# Shaping a small helical binder against thioredoxin

Our target is a eukaryotic thioredoxin, a small protein that reduces disulfide bonds in other proteins. The site we are looking at is mostly loops, bordered by helices and a little strand, around an exposed tryptophan.

Here is the target: MVHHVKDQGDLEAKLTEAGASLVVIDFFATWCGPCKIIAPKLEELSAEYPDVVFLKVDVDECEDIATDYNISAMPTFVFIKNKEKVESFSGASYDLLKEKVLKLK

And here is our starting binder, 73 residues long: QRRRRPTRFQRRLIRKQIRDLREYAEEDPEAAELLEVALAAREDEEIDYYEISELYERYERIIRRRRRRRALQ

The binder's first helix lays F9 among target W31, V59, A66, I71 and M74, while its third helix also meets W31 and M74. All structures and outcomes here are computed, and no experiment backs them up. Each trial makes substitutions in the best design so far, which I will call the reference.

## The first helix and the loop before it

Trial 1 combines F9Y, R12Y and K16T, which shift predicted binding unfavorably when placed in the reference. Beforehand, binder F9 occupies its hydrophobic patch, R12 hydrogen-bonds to the backbone of target I71, and K16 rests on target S72. The variant cannot be placed reliably, so we cannot see which change matters, and we keep the starting design.

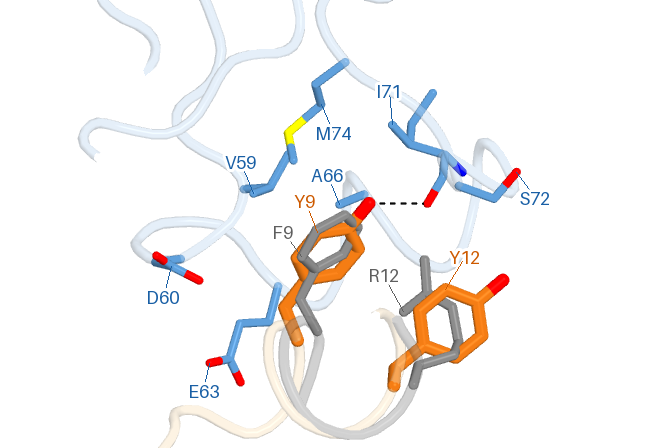
F9Y and R12Y near target V59, I71 and M74, with old side chains in gray, new ones in orange and target residues in blue. These views use one predicted model apiece and draw its polar contacts as dashes; a bond that most other predictions lack is treated as absent in the text.

In trial 2, the variant with T7Y, F9Y and Y49F is predicted to bind less tightly than the reference. Its position is uncertain, but we know what it gives up: binder T7 hydrogen-bonds to target D60, and binder Y49 to target K36 and the T30 backbone. F9Y recurs here, though never alone, so we cannot single it out.

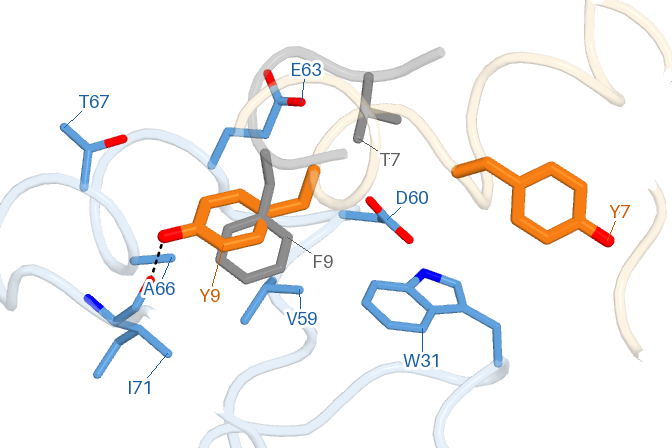
F9Y and T7Y, with target W31, V59, D60 and E63.

Trial 3 brings R8E, R12L and E57T, and modelled binding drops. In the reference, the two arginines hydrogen-bond to target E63, T67 and I71, while binder E57 only grazes target G33. A glutamate facing target E63 might be repelled, but we have no dependable structure to check that against.

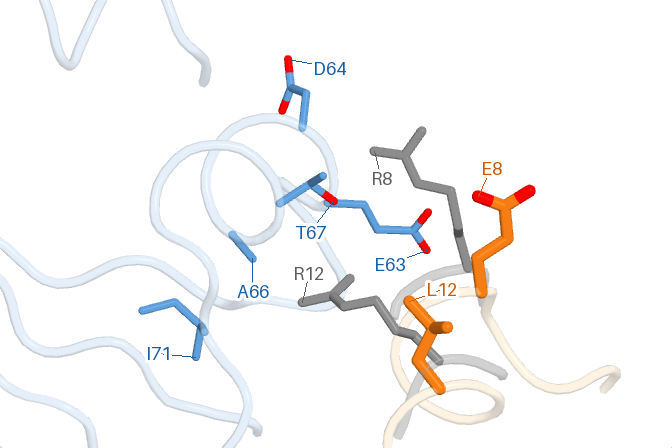
R8E and R12L, with target E63, T67 and I71.

## The third helix and target W31

Trial 4 puts S53G, Y56H and E60M into the reference, and predicted binding shifts favorably. Binder H56 does what the tyrosine did, lying against target W31 and M74 and hydrogen-bonding to the M74 backbone. Binder M60 reaches target A73, where the glutamate had no lasting contact. G53 gives up a hydrogen bond to the target W31 backbone, and binder Y49 loses its hydrogen bonds too. The new nonpolar contact may help outweigh those losses. All three substitutions carry forward.

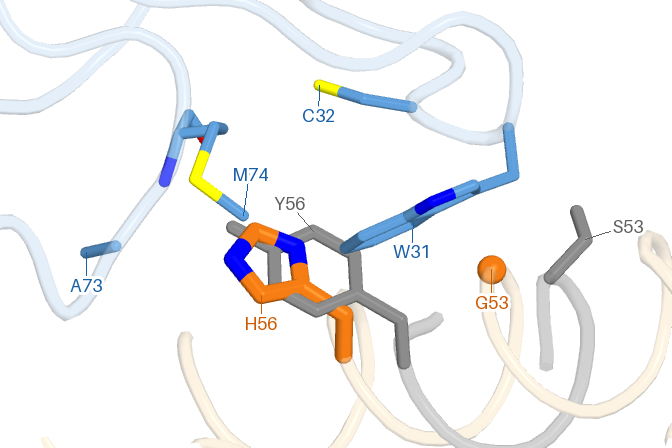
Y56H and S53G, with target W31, C32, A73 and M74.

Trial 5's variant, with R8V, I52L and G53W, is expected to bind about as tightly as the reference. Binder W53 spreads over target W31, C32, P34 and M74, but binder H56 loses its packing on W31 and M74. V8 trades a hydrogen bond for packing against target E63, and L52 stays on target W31. Gains and losses may simply cancel, and the reference stands.

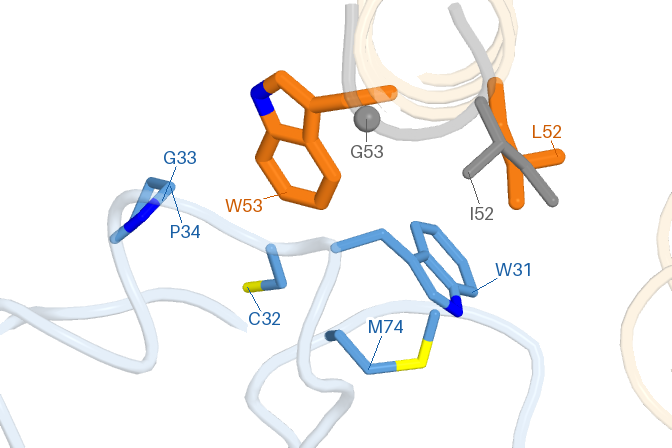
G53W and I52L, with target W31, C32, P34 and M74.

In trial 6, given Y49Q alone, computed binding rises. Both side chains lie against target W31, so the contacts do not explain the gain. We carry Q49 forward.

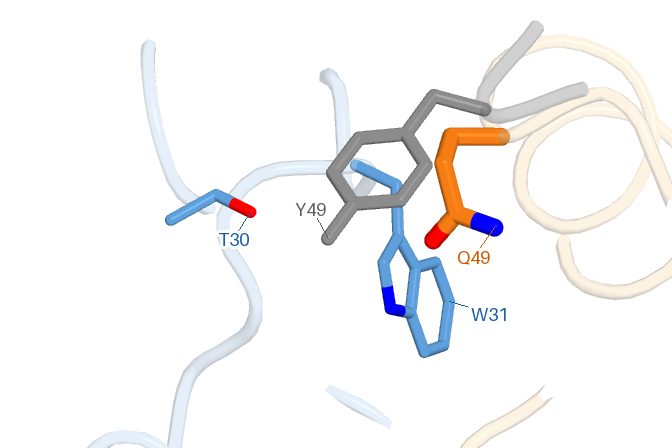
Y49Q, with target T30 and W31.

Trial 7 places I52F in the reference and moves predicted binding in a favorable direction. The position still touches target W31, and an aromatic ring plausibly offers that flat indole a better surface than branched isoleucine does. Binder F9 also regains contact with W31, although its contacts with target E63 go, as does the hydrogen bond from binder Q10 to target D60. We keep F52.

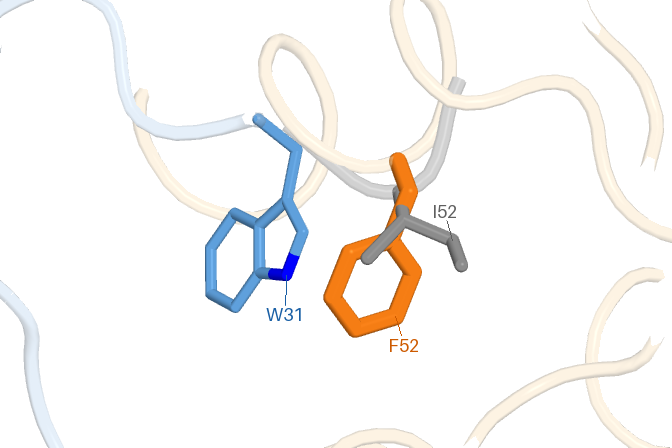
I52F beside target W31.

## The patch around target V59

In trial 8, the F9V variant is modelled to bind less tightly than the reference. Valine touches target V59 and E63 but no longer reaches W31, A66, I71 or M74. It is hydrophobic, yet apparently too short to span the patch, and it adds no hydrogen bond in exchange.

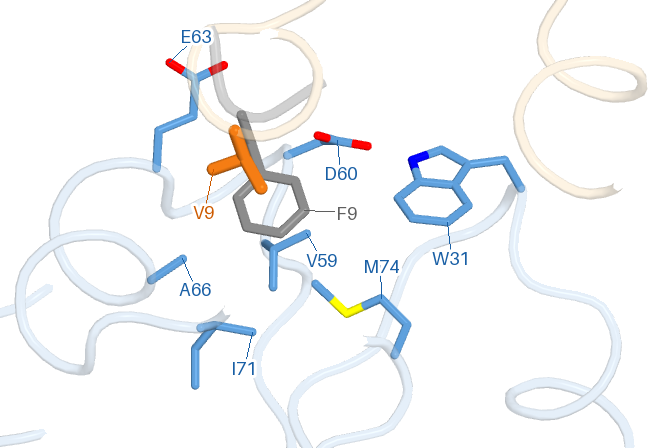
F9V, with target W31, V59, E63, A66, I71 and M74.

With F9R in trial 9, predicted binding drops sharply. No trustworthy arrangement of the complex emerges. My inference is that a charged group is costly to bury among the largely nonpolar side chains that surround the phenylalanine.

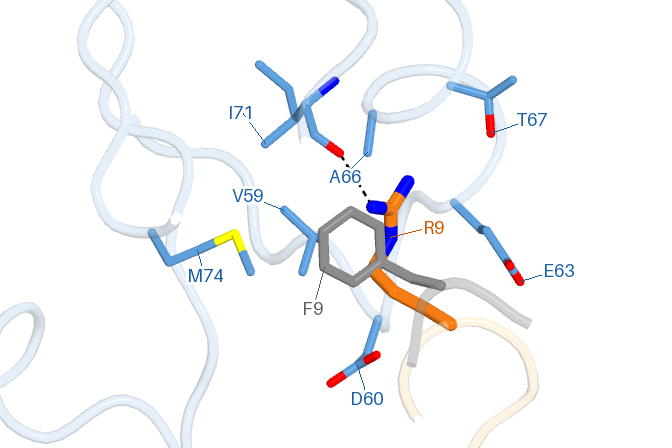
F9R, with target V59, A66, I71 and M74.

Trial 10 tries F9S, which leaves computed binding about where it was. Serine loses most of the ring's contacts, but it touches target V59 and hydrogen-bonds to its backbone. Meanwhile, binder R8 settles against target E63, and binder R12 bonds to target T67. These gains may compensate, with a hydroxyl doing something valine cannot. The reference retains F9.

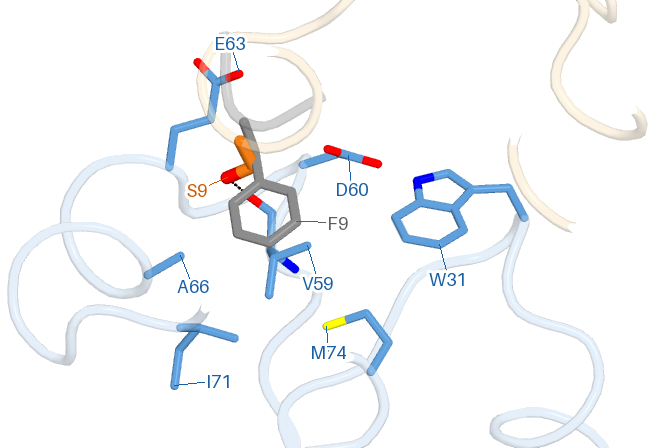
F9S, with target W31, V59, E63 and I71.

## The rim and the contact with target M74

The trial 11 variant, carrying T7R, F52M and E57P, is predicted to bind far less tightly than the reference. It alters the binder's contacts with target D60, W31 and P34, respectively, and has no reliable placement. Proline may also disrupt the third helix, but we cannot separate these effects.

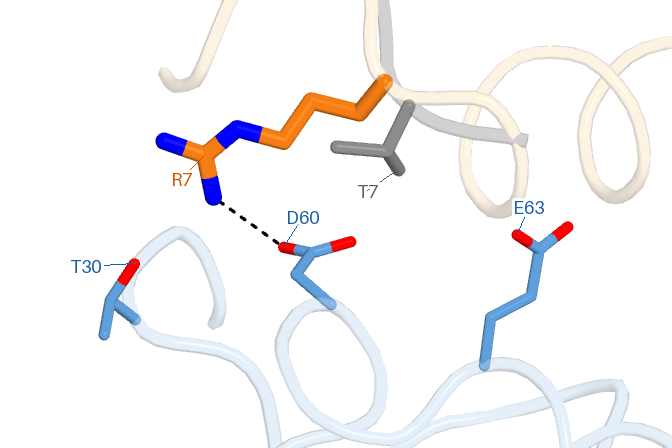
T7R, with target T30, D60 and E63.

Trial 12 makes D44E, R58E and R66L, and modelled binding rises. None of these positions holds a steady contact with the target, before or after. However, binder R64 gains a hydrogen bond to the backbone of target S90. I would infer an indirect effect, perhaps through charge balance or the seating of the third helix. All three join the reference.

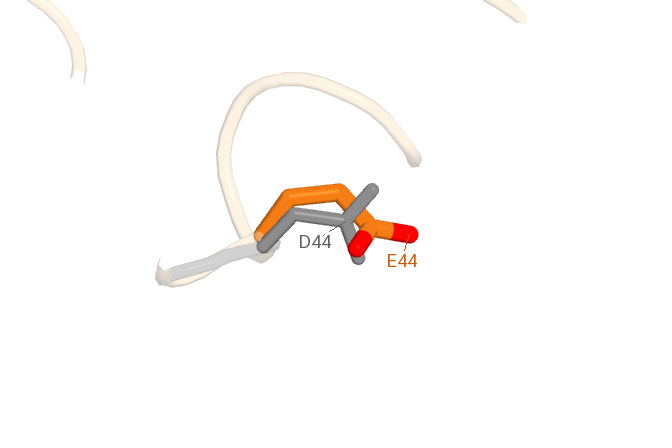
D44E on the binder, with no target residue close enough to draw.

In trial 13, K16R, Q49Y and H56F give predicted binding a large unfavorable shift. Binder F56 keeps the packing against target W31, A73 and M74, but its ring cannot hydrogen-bond to the M74 backbone. R16 bonds to target S72, Y49 only brushes target W31, and binder R64 loses its bond to target S90. The missing bond at position 56 is a plausible cause, but remember that Q49Y also undoes an earlier gain.

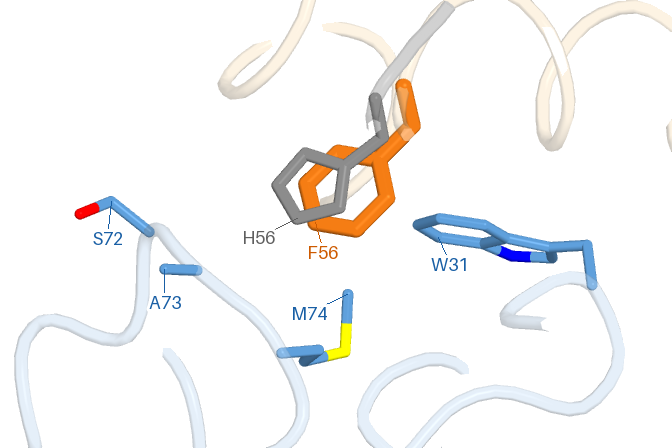
H56F, with target W31, S72, A73 and M74.

Trial 14's variant, with R2Q, Q17E and R42E, is expected to bind more tightly than the reference. These positions make no persistent target contact in either form, and binder R12 even loses its bond to the target I71 backbone. The contacts offer no explanation, although the binder again becomes less positive away from the interface. This becomes our reference.

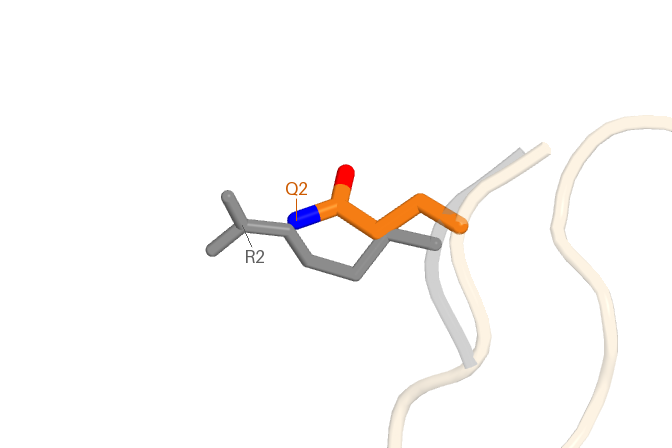
R2Q on the binder, with no target residue near enough to show.

Given T7R, Q49W and H56I in trial 15, computed binding falls steeply. We cannot say with confidence where this variant sits. It removes both the threonine that bonds to target D60 and the histidine that bonds to the target M74 backbone. Either loss could matter, as could the added bulk at binder position 49.

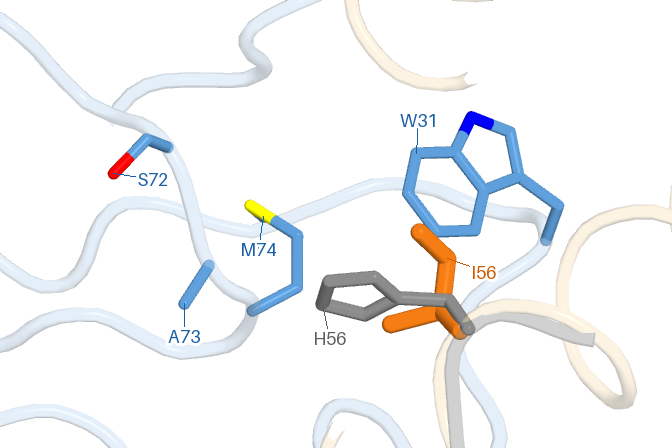
H56I, with the variant laid onto the earlier design's pose, near target W31, S72, A73 and M74.

## The loops at target D60 and S72

Trial 16 places T7I alone in the reference, and predicted binding shifts strongly for the worse. Isoleucine lies against target D60 and E63, but lacks threonine's hydroxyl and loses its hydrogen bond to D60. Binder Q10 regains a bond to D60 without rescuing the design. Since both side chains are beta-branched, the comparison suggests that the hydroxyl matters, which also fits the trials containing T7Y or T7R.

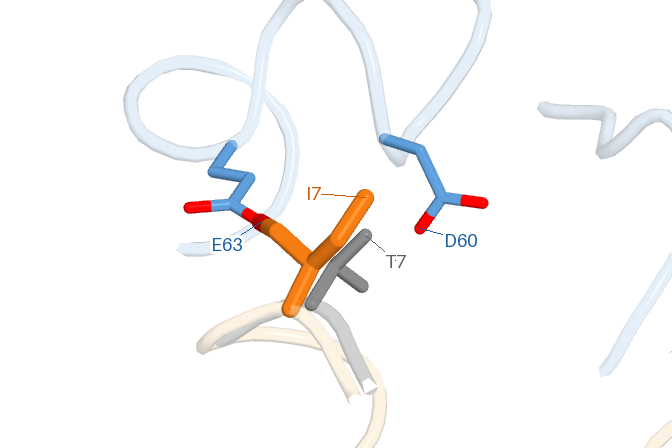
T7I, with target D60 and E63.

In trial 17, with L13F, Q49Y and M60D, modelled binding drops a long way. In the reference, binder L13 rests on target W31 and S72, and binder M60 on target A73 and S90. Phenylalanine might crowd the first spot, aspartate puts a short, charged group at the second, and Y49 returns. With no credible placement for the variant, these remain possibilities, and the reference stays.

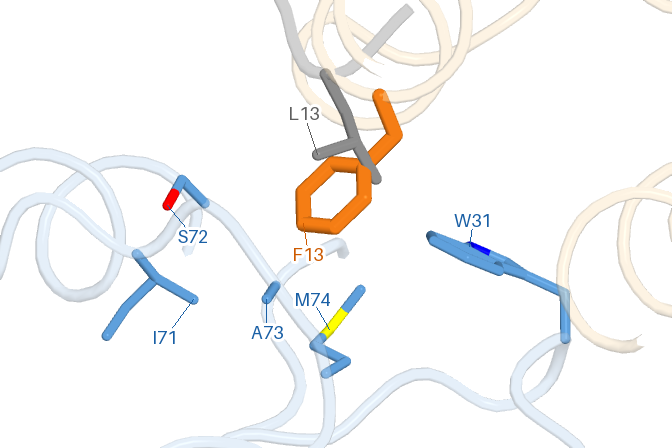
L13F, with target W31, I71, S72, A73 and M74.

## The whole interface

The best design overall comes from trial 14. It carries R2Q, Q17E, R42E, D44E, Y49Q, I52F, S53G, Y56H, R58E, E60M and R66L. Its predicted binding is far better than the starting design's, and its interface is modelled with confidence.

Here is its sequence: QQRRRPTRFQRRLIRKEIRDLREYAEEDPEAAELLEVALAAEEEEEIDQYEFGELHEEYMRIIRRLRRRRALQ

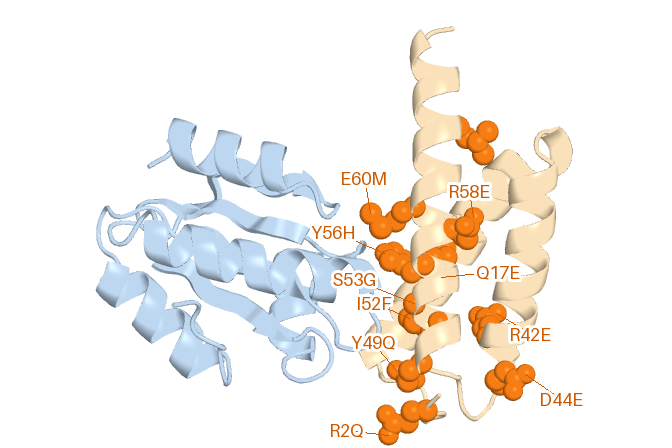
The final complex, with the target in pale blue, the binder in pale orange and side chains that differ from the start as orange spheres.

So what does this thioredoxin want? The predictions favor nonpolar packing around target W31, supplied by binder F9, L13 and F52, with glutamine preferred over tyrosine at position 49. Phenylalanine at position 9 spans the neighboring hydrophobic patch, though serine does about as well with different contacts.

They also favor well-placed hydrogen bonds: threonine at binder position 7 for target D60, and probably a ring with a polar group at position 56 for the target M74 backbone. Binder M60 and R64 extend the interface to target A73 and S90, and less positive charge away from the site accompanies gains, but that evidence comes from grouped substitutions.

The clearest things to avoid, on these predictions, are isoleucine at binder position 7 and valine or arginine at position 9. More tentatively, avoid a purely nonpolar residue at 56, aspartate at 60, and proline within the third helix.